Tuning a nanobody against a Bacillus 3-oxoacyl-ACP synthase

The starting design is a 126-residue nanobody that sets all three CDR loops against helices, strands and loops of its target, 3-oxoacyl-ACP synthase from the Bacillus cereus group. All structures and binding effects here are computed, not measured.

Target sequence: MLEDQNKVNKPILTNASKERIQQSLQQSLQYNEEIFLSYYRNGYLHHLYITVTSIDPGNKSIHCLDAYGSHVQFKFEELIDIK

Starting nanobody: QVQLVESGGGLVQPGGSLRLSCAASGSISGYRLMGWYRQAPGKQRELVAHIAGPLGIKYADSVKGRFTISRDNAKNTVYLQMNSLKPEDTAVYYCNEEVYSWLSLFDDPPEVITSWGQGTQVTVSS

This is the structural model for those sequences.
């Protein structure tokens, strides 16, 4: 019972949600703006402030810097929400 | 309609340098990746270098440390600085552009428009 409270199913994204994510990625890349990413990995939702530095459509991934300037990478399928 | 114009090819001795330029003209809407490919006689066209942003630079293993790709966004121009040239670098070099639609970026496959330049000959010979 308690273990079910810790893991969640991957959220299903609407087309509107996907469009907002794409627009936020474009905004972060174009203006070098820090954005708040929610991503799904290993059964959990995670949150991180990132700045997008490039998109790699061939590998379906984005390259980002975290708040400490370290390189972090996310697959498109991991992206859930951006505020 | 995007057109790509390469320049800077030529004949150079081994150990020499060349700088290729590729100017893109026309309006685009989307996420743009630009790069250089090359094709030697009797071989398949291969990636040399690809640039999408500061962390989005890729090089073929055979040119790492010798070639540098850069981009001037204001001029819509990508450059390939080729140092320490070897006879094995002899090929026609093609500029390439891929423009991904922002709205389809996460689709599988995404909408992409691919454009090629006409090529510029690089010959490395004694």
């Amino acid at each position: 019972m308690l273990e079910d409270q810790n893991k969640v199913n991957k959220p299903i994204l609407t087309n509107a949600s996907k469009e907002r994510i794409q627009q936020s990625l474009q905004q972060s890349l174009q203006y070098n703006e820090e954005i708040f990413l929610s991503y799904y990995r290993n059964g959990y939702l995670h949150h991180l402030y990132i700045t997008v530095t490039s998109i790699d459509p061939g590998n379906k991934s984005i390259h980002c810097l975290d708040a400490y300037g370290s390189h972090v990478q996310f697959k498109f399928e991991e992206l859930i929400d951006i505020k | 309609q995007v057109q790509l114009v390469e320049s800077g090819g030529g004949l150079v001795q081994p150990g020499g340098s060349l700088r290729l330029s590729c100017a893109a003209s026309g309006s685009i809407s989307g996420y743009r990746l630009m790069g250089w490919y090359r094709q030697a006689p009797g071989k398949q066209r291969e990636l040399v270098a690809h640039i999408a942003g500061p962390l989005g630079i890729k090089y073929a293993d055979s040119v790492k440390g010798r070639f540098t790709i850069s981009r001037d966004n204001a001029k819509n121009t990508v450059y390939l600085q080729m140092n320490s040239l070897k006879p094995e670098d002899t090929a026609v070099y093609y500029c390439n552009e891929e423009v991904y639609s922002w709205l389809s970026l996460f689709d599988d496959p995404p909408e992409v428009i691919t454009s090629w330049g006409q090529g510029t000959q690089v010959t490395v010979s004694s």

Numbering is sequential along each chain, and residues belong to the nanobody unless assigned to the target. In CDR3, Trp102, Leu105 and Phe106 cover a largely hydrophobic patch that includes target Ile21, Ile55 and Phe76. Tyr31, Leu33 and Tyr100 gather around target Pro57, while Lys58 and Asp108 form salt bridges with target Asp56 and Lys60, respectively. Each candidate is made from the best design so far, called the reference, and compared with it.

Is a candidate with proline 54 to aspartate and leucine 105 to isoleucine a stronger or weaker binder? Far weaker, by prediction. Pro54 only grazes target Thr53, whereas Leu105 rests on target Ile55 and Phe76. The candidate has no reliable pose to show what each change does.

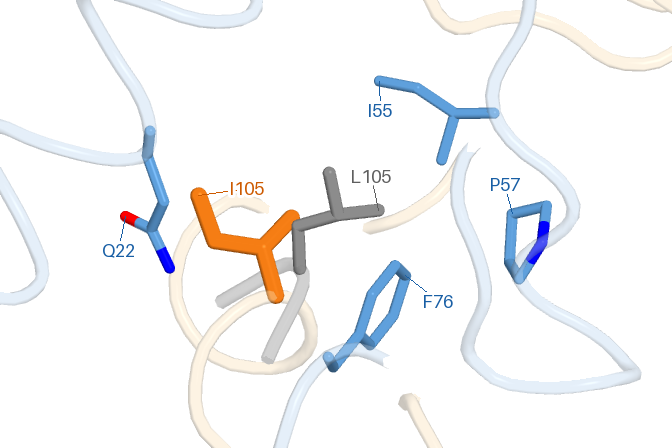
Leucine 105 to isoleucine is overlaid near target Ile55 and Phe76, with the old side chain gray, the new one orange and target residues blue. Throughout, dashed lines are the polar contacts of just the one model drawn; a bond that most other predictions lack is treated as absent in the text.

Do lysine 58 to arginine, tyrosine 100 to arginine, leucine 103 to phenylalanine and phenylalanine 106 to aspartate weaken binding? Yes, predicted binding is much weaker, and the placement is uncertain. A charge where Phe106 meets target Ile21, Leu25 and Phe76 is a plausible cause, though the other substitutions may contribute.

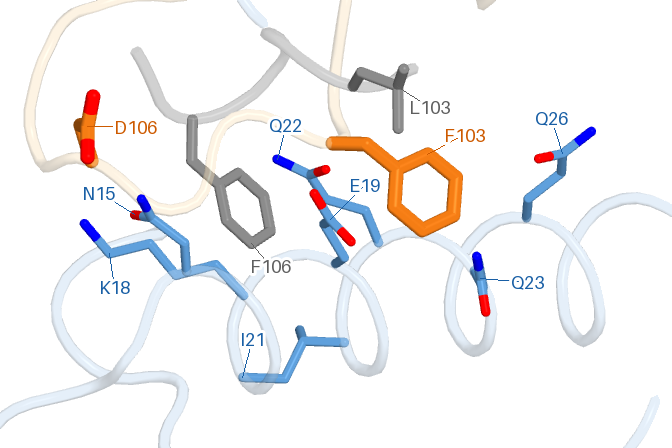
Leucine 103 to phenylalanine and phenylalanine 106 to aspartate are overlaid near target Ile21 and Gln22.

Would the nanobody bind better or worse after glycine 56 to glutamine? Neither, it is expected to be similar. Glycine barely reaches target Ser54, while glutamine lies against it and hydrogen-bonds to the target Ile55 backbone. The pose shifts, gaining contacts with target Gln30 but losing some hydrophobic packing, which may cancel the benefit.

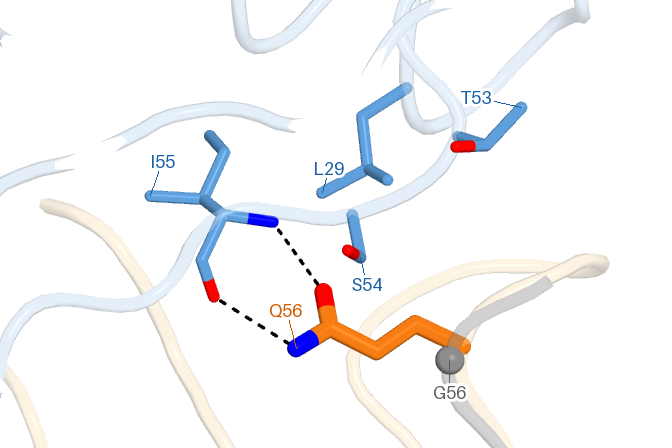
Glycine 56 to glutamine appears beside target Ser54 and Ile55.

What happens to binding with proline 110 to aspartate? Predicted binding falls sharply, and no dependable pose emerges. Pro110 has no steady target contact, so contacts do not explain this. Its rigid ring may help shape CDR3.

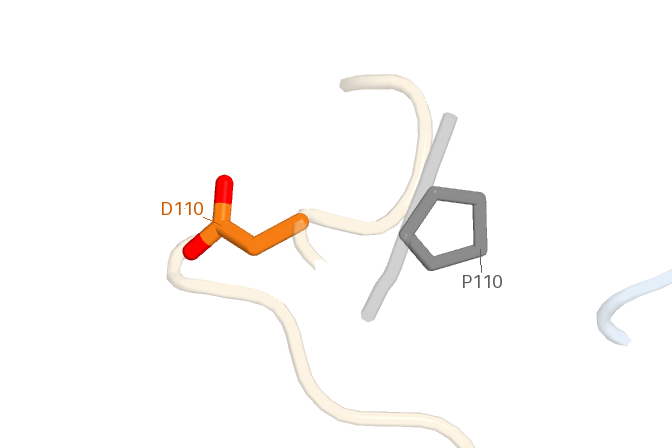
Proline 110 to aspartate is shown with no target residue near enough to draw.

How do leucine 33 to methionine, tryptophan 102 to serine, leucine 103 to proline and aspartate 108 to glutamate affect engagement? It is predicted to be far weaker, with no clear binding mode. Serine cannot match the broad face of Trp102 against target Gln26 and Ile55, and proline could disturb the backbone hydrogen bond from Leu103 to target Gln22. Neither effect is isolated.

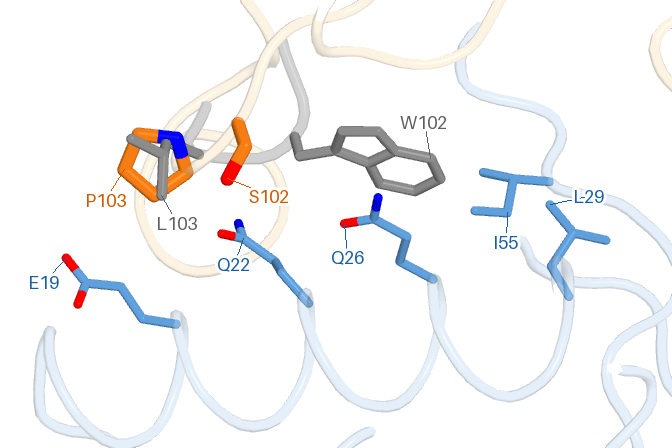
Tryptophan 102 to serine and leucine 103 to proline are overlaid near target Gln22, Gln26 and Ile55.

With leucine 55 to arginine, is binding predicted to drop? No, it stays about level. In CDR2, leucine touches target Thr53 and His71. Arginine keeps the first contact and hydrogen-bonds to target Asn32 and the target Val52 backbone. Leu103 loses its bond to target Gln22, perhaps offsetting the gain.

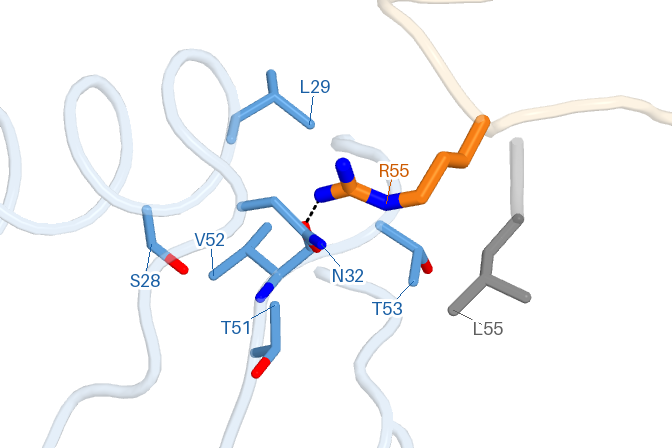
Leucine 55 to arginine appears among target Asn32, Val52 and Thr53.

Do leucine 55 to isoleucine and phenylalanine 106 to isoleucine give a stronger or weaker binder? A much weaker one is predicted, without a trustworthy pose. Both positions stay hydrophobic, so shape may matter: isoleucine might underfill the space Phe106 occupies by target Ile21 and Phe76.

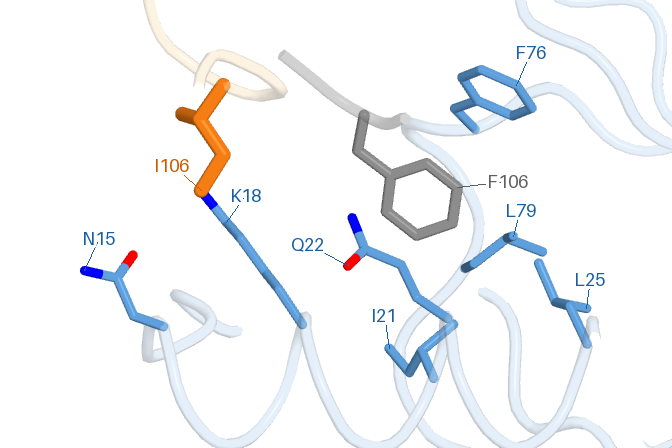
Phenylalanine 106 to isoleucine is overlaid near target Ile21, Leu25 and Phe76.

Do lysine 58 to histidine and tryptophan 102 to histidine make a weaker binder? Yes, far weaker in the model, which settles on no pose. Mostly neutral histidine probably forfeits the salt bridge to target Asp56, and it offers target Ile55 less surface than tryptophan does.

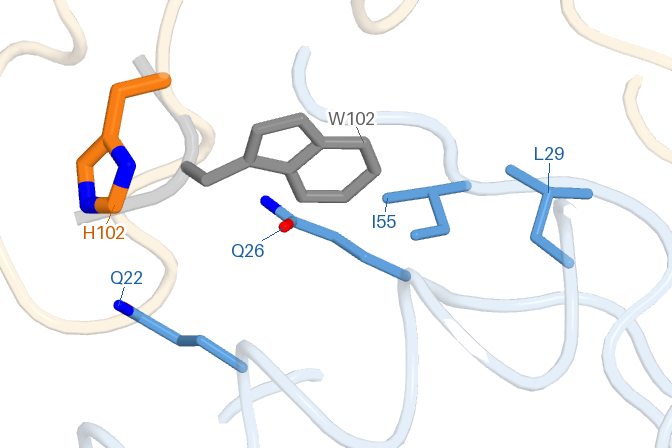
Tryptophan 102 to histidine appears near target Gln26 and Ile55.

Would binding be better or worse after leucine 55 to threonine? Neither, the prediction is about the same. Leucine's packing gives way to hydrogen bonds with target Thr53 and Ser54, natural partners for a hydroxyl, while Phe106 loses touch with target Leu79. The exchange appears even.

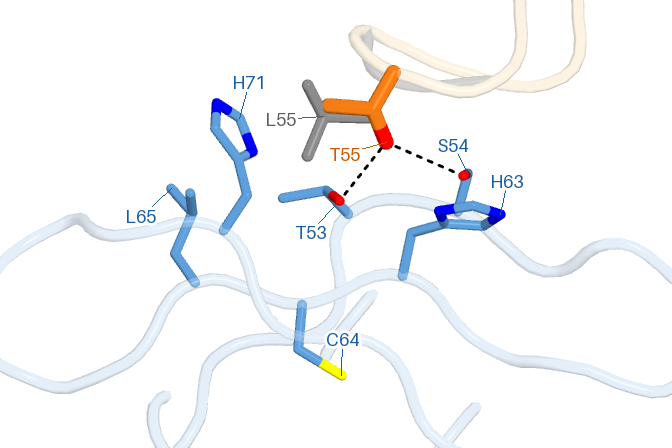
Leucine 55 to threonine appears beside target Thr53 and Ser54.

What happens with leucine 105 to isoleucine alone? Predicted binding decreases, and the pose becomes unreliable. Branching next to the backbone may spoil the fit that leucine has against target Ile55 and Phe76.

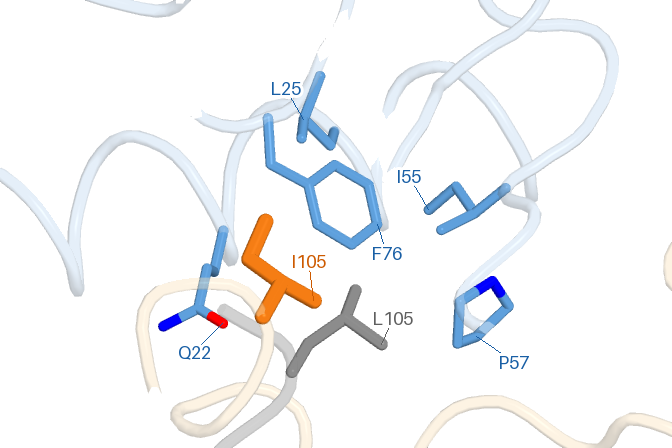
Leucine 105 to isoleucine appears near target Ile55, Pro57 and Phe76.

What do leucine 55 to tyrosine and tryptophan 102 to asparagine mean for engagement? It is expected to weaken, and the new contacts are uncertain. Position 55 tolerates other replacements, so suspicion falls on removing the tryptophan ring from target Gln26 and Ile55, although tyrosine is not tested alone.

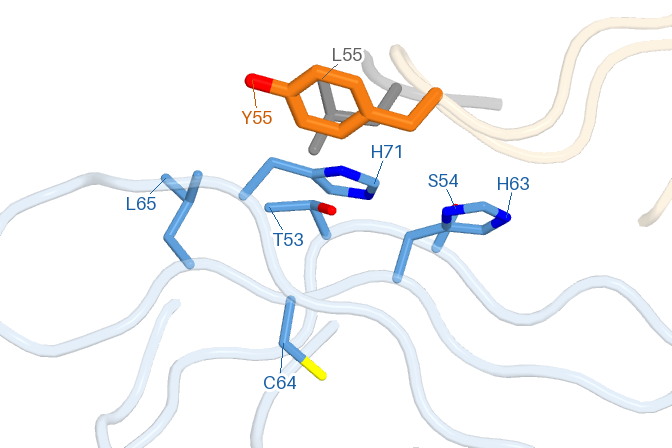
Leucine 55 to tyrosine appears near target Thr53 and His71.

Given glycine 56 to aspartate, leucine 105 to phenylalanine, phenylalanine 106 to arginine and aspartate 108 to leucine, is binding predicted to drop? Yes, steeply, with no convincing pose. Arginine brings charge to the hydrophobic patch, and leucine cannot form a salt bridge with target Lys60. Either could hurt. The starting design is still the reference.

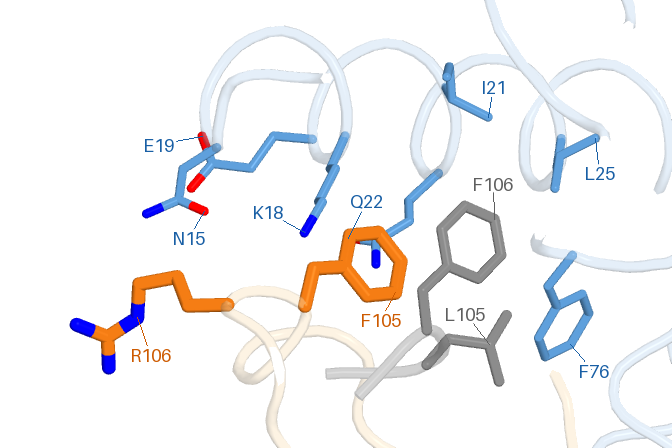
Phenylalanine 106 to arginine and leucine 105 to phenylalanine are overlaid near target Ile21 and Phe76.

Is a candidate with isoleucine 28 to glycine, tyrosine 31 to phenylalanine, leucine 33 to isoleucine and leucine 55 to arginine stronger or weaker? It is predicted to be stronger and becomes the reference. Position 28 still makes no steady contact. Phe31 keeps tyrosine's packing but loses the hydrogen bond to target Ile55, and Ile33 stays against target Pro57. Arg55 trades leucine's packing for bonds to the backbone of target Leu29 and Val52. Since arginine alone changes little, the gain seems to need at least one of the CDR1 substitutions.

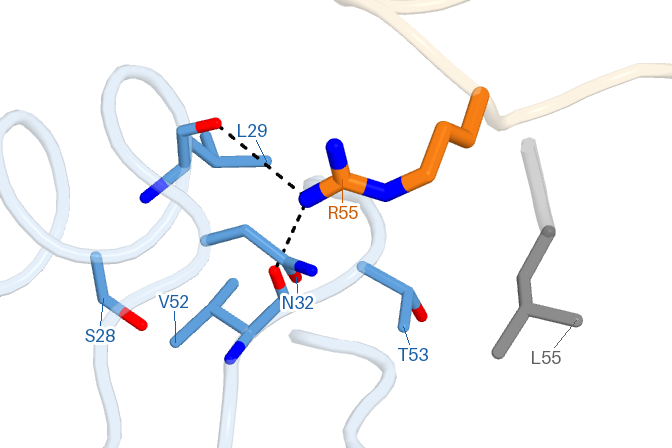
Leucine 55 to arginine appears beside target Leu29 and Val52.

Does arginine 55 to threonine weaken this binder? Yes, according to the prediction, so arginine stays. Threonine touches and hydrogen-bonds to target Thr53 but seems too short for the backbone groups arginine reaches. Trp102 also loses a backbone bond to target Gln22. Threonine and arginine fare alike in the starting design, so the preference apparently depends on context.

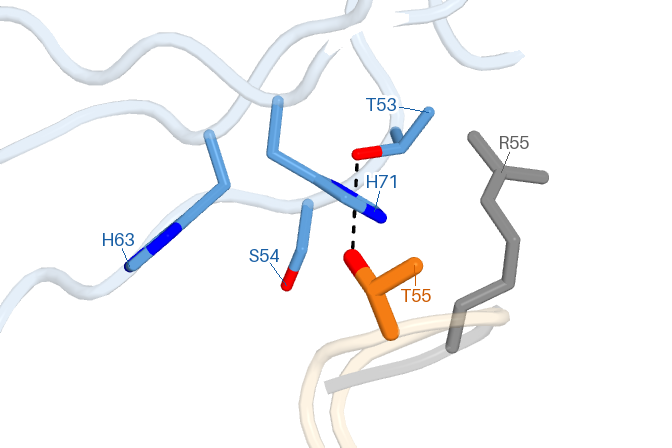
Arginine 55 to threonine appears near target Thr53 and Ser54.

Would binding be better or worse after glycine 56 to glutamine and proline 109 to isoleucine? Better in the model, and both join the reference. Glutamine again turns a glancing contact into packing on target Ser54 and bonds to the target Ile55 backbone. Ile109 brushes target Lys60, where proline has no steady contact. The pose shifts, bringing Ala52, Pro54 and framework Asn73 to target Gln30 while CDR3 gives up backbone bonds to target Gln22. Neither substitution can take sole credit.

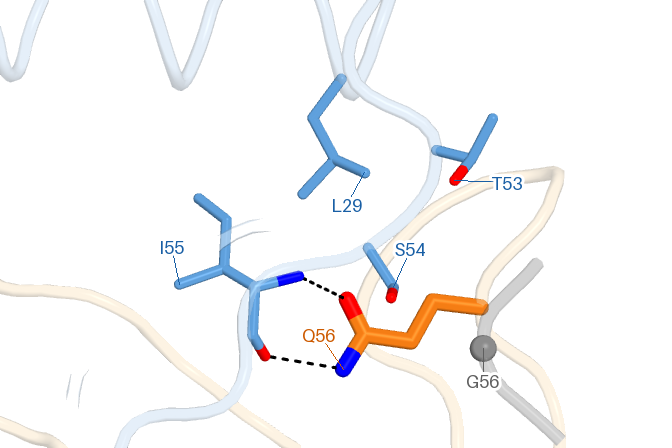
Glycine 56 to glutamine appears alongside target Thr53, Ser54 and Ile55.

What happens to binding with aspartate 108 to glycine? Computed binding increases, and glycine is carried forward. At this stage Asp108 bonds to target Lys60 through its backbone, which glycine also does, while Asp107 loses its own backbone bond to that lysine. These contacts do not explain the gain, though glycine may let the loop relax.

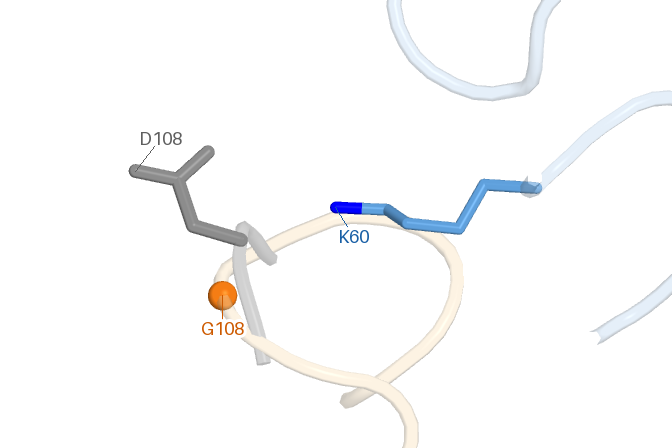
Aspartate 108 to glycine appears next to target Lys60.

How does leucine 105 to phenylalanine affect engagement? It is predicted to weaken. The ring keeps leucine's contacts with target Pro57 and Phe76 and adds target Ile55, but Leu103 comes away from target Lys18. The extra bulk may displace its neighbors.

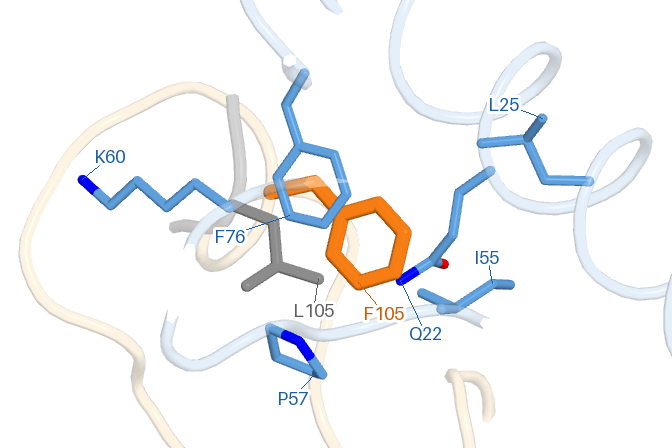
Leucine 105 to phenylalanine appears among target Ile55, Pro57 and Phe76.

With leucine 105 to valine, is binding predicted to drop? Yes, so leucine stays. Valine keeps target Phe76 and engages target Lys60 but leaves target Pro57. Trp102 and Phe106 also lose packing on target Gln26 and Leu13, respectively. As with isoleucine, branching near the backbone may distort the loop.

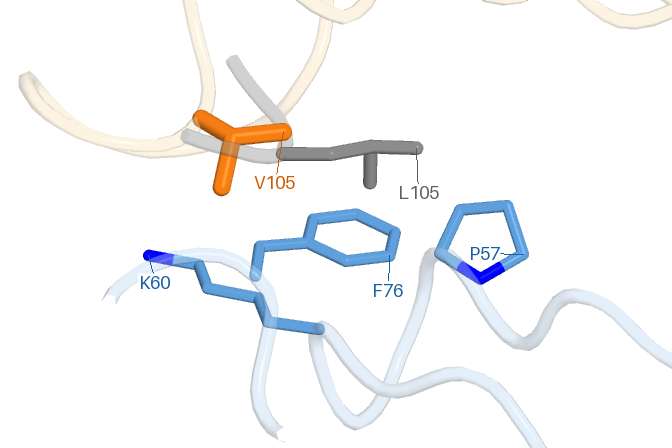
Leucine 105 to valine appears near target Pro57, Lys60 and Phe76.

The best design overall carries Gly28, Phe31, Ile33, Arg55, Gln56, Gly108 and Ile109. It is predicted to bind far better than the start, with a confidently modelled interface.

Final nanobody: QVQLVESGGGLVQPGGSLRLSCAASGSGSGFRIMGWYRQAPGKQRELVAHIAGPRQIKYADSVKGRFTISRDNAKNTVYLQMNSLKPEDTAVYYCNEEVYSWLSLFDGIPEVITSWGQGTQVTVSS

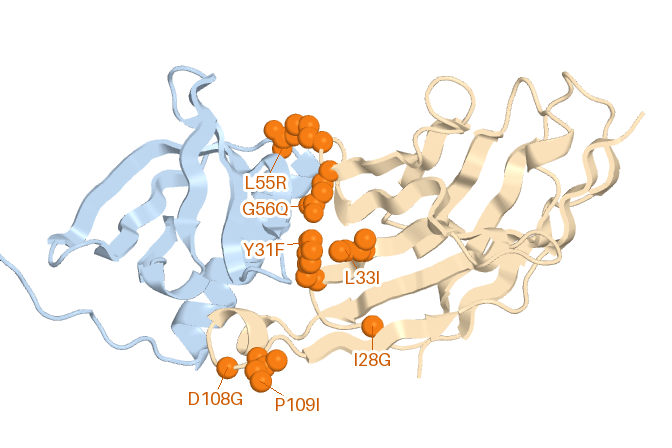
The final complex shows the target in pale blue and the nanobody in pale orange, with changed side chains as orange spheres.

The predictions favor a hydrophobic CDR3 gathered around target Phe76, with large aromatics at 102 and 106 and leucine at 105. The case for leucine rests on single substitutions, while that for the aromatics comes from combined ones. Phe31 and Tyr100 cover target Pro57. At the polar edge, long hydrogen-bonding side chains, Arg55 and Gln56, reach the target backbone, though each appears in an improved design only alongside other changes. Asp107 pairs with target Lys18, and glycine suits position 108, whose backbone meets target Lys60. The predictions argue against smaller or charged replacements for the CDR3 aromatics, against isoleucine, valine or phenylalanine at 105, and against exchanging Pro110 for aspartate.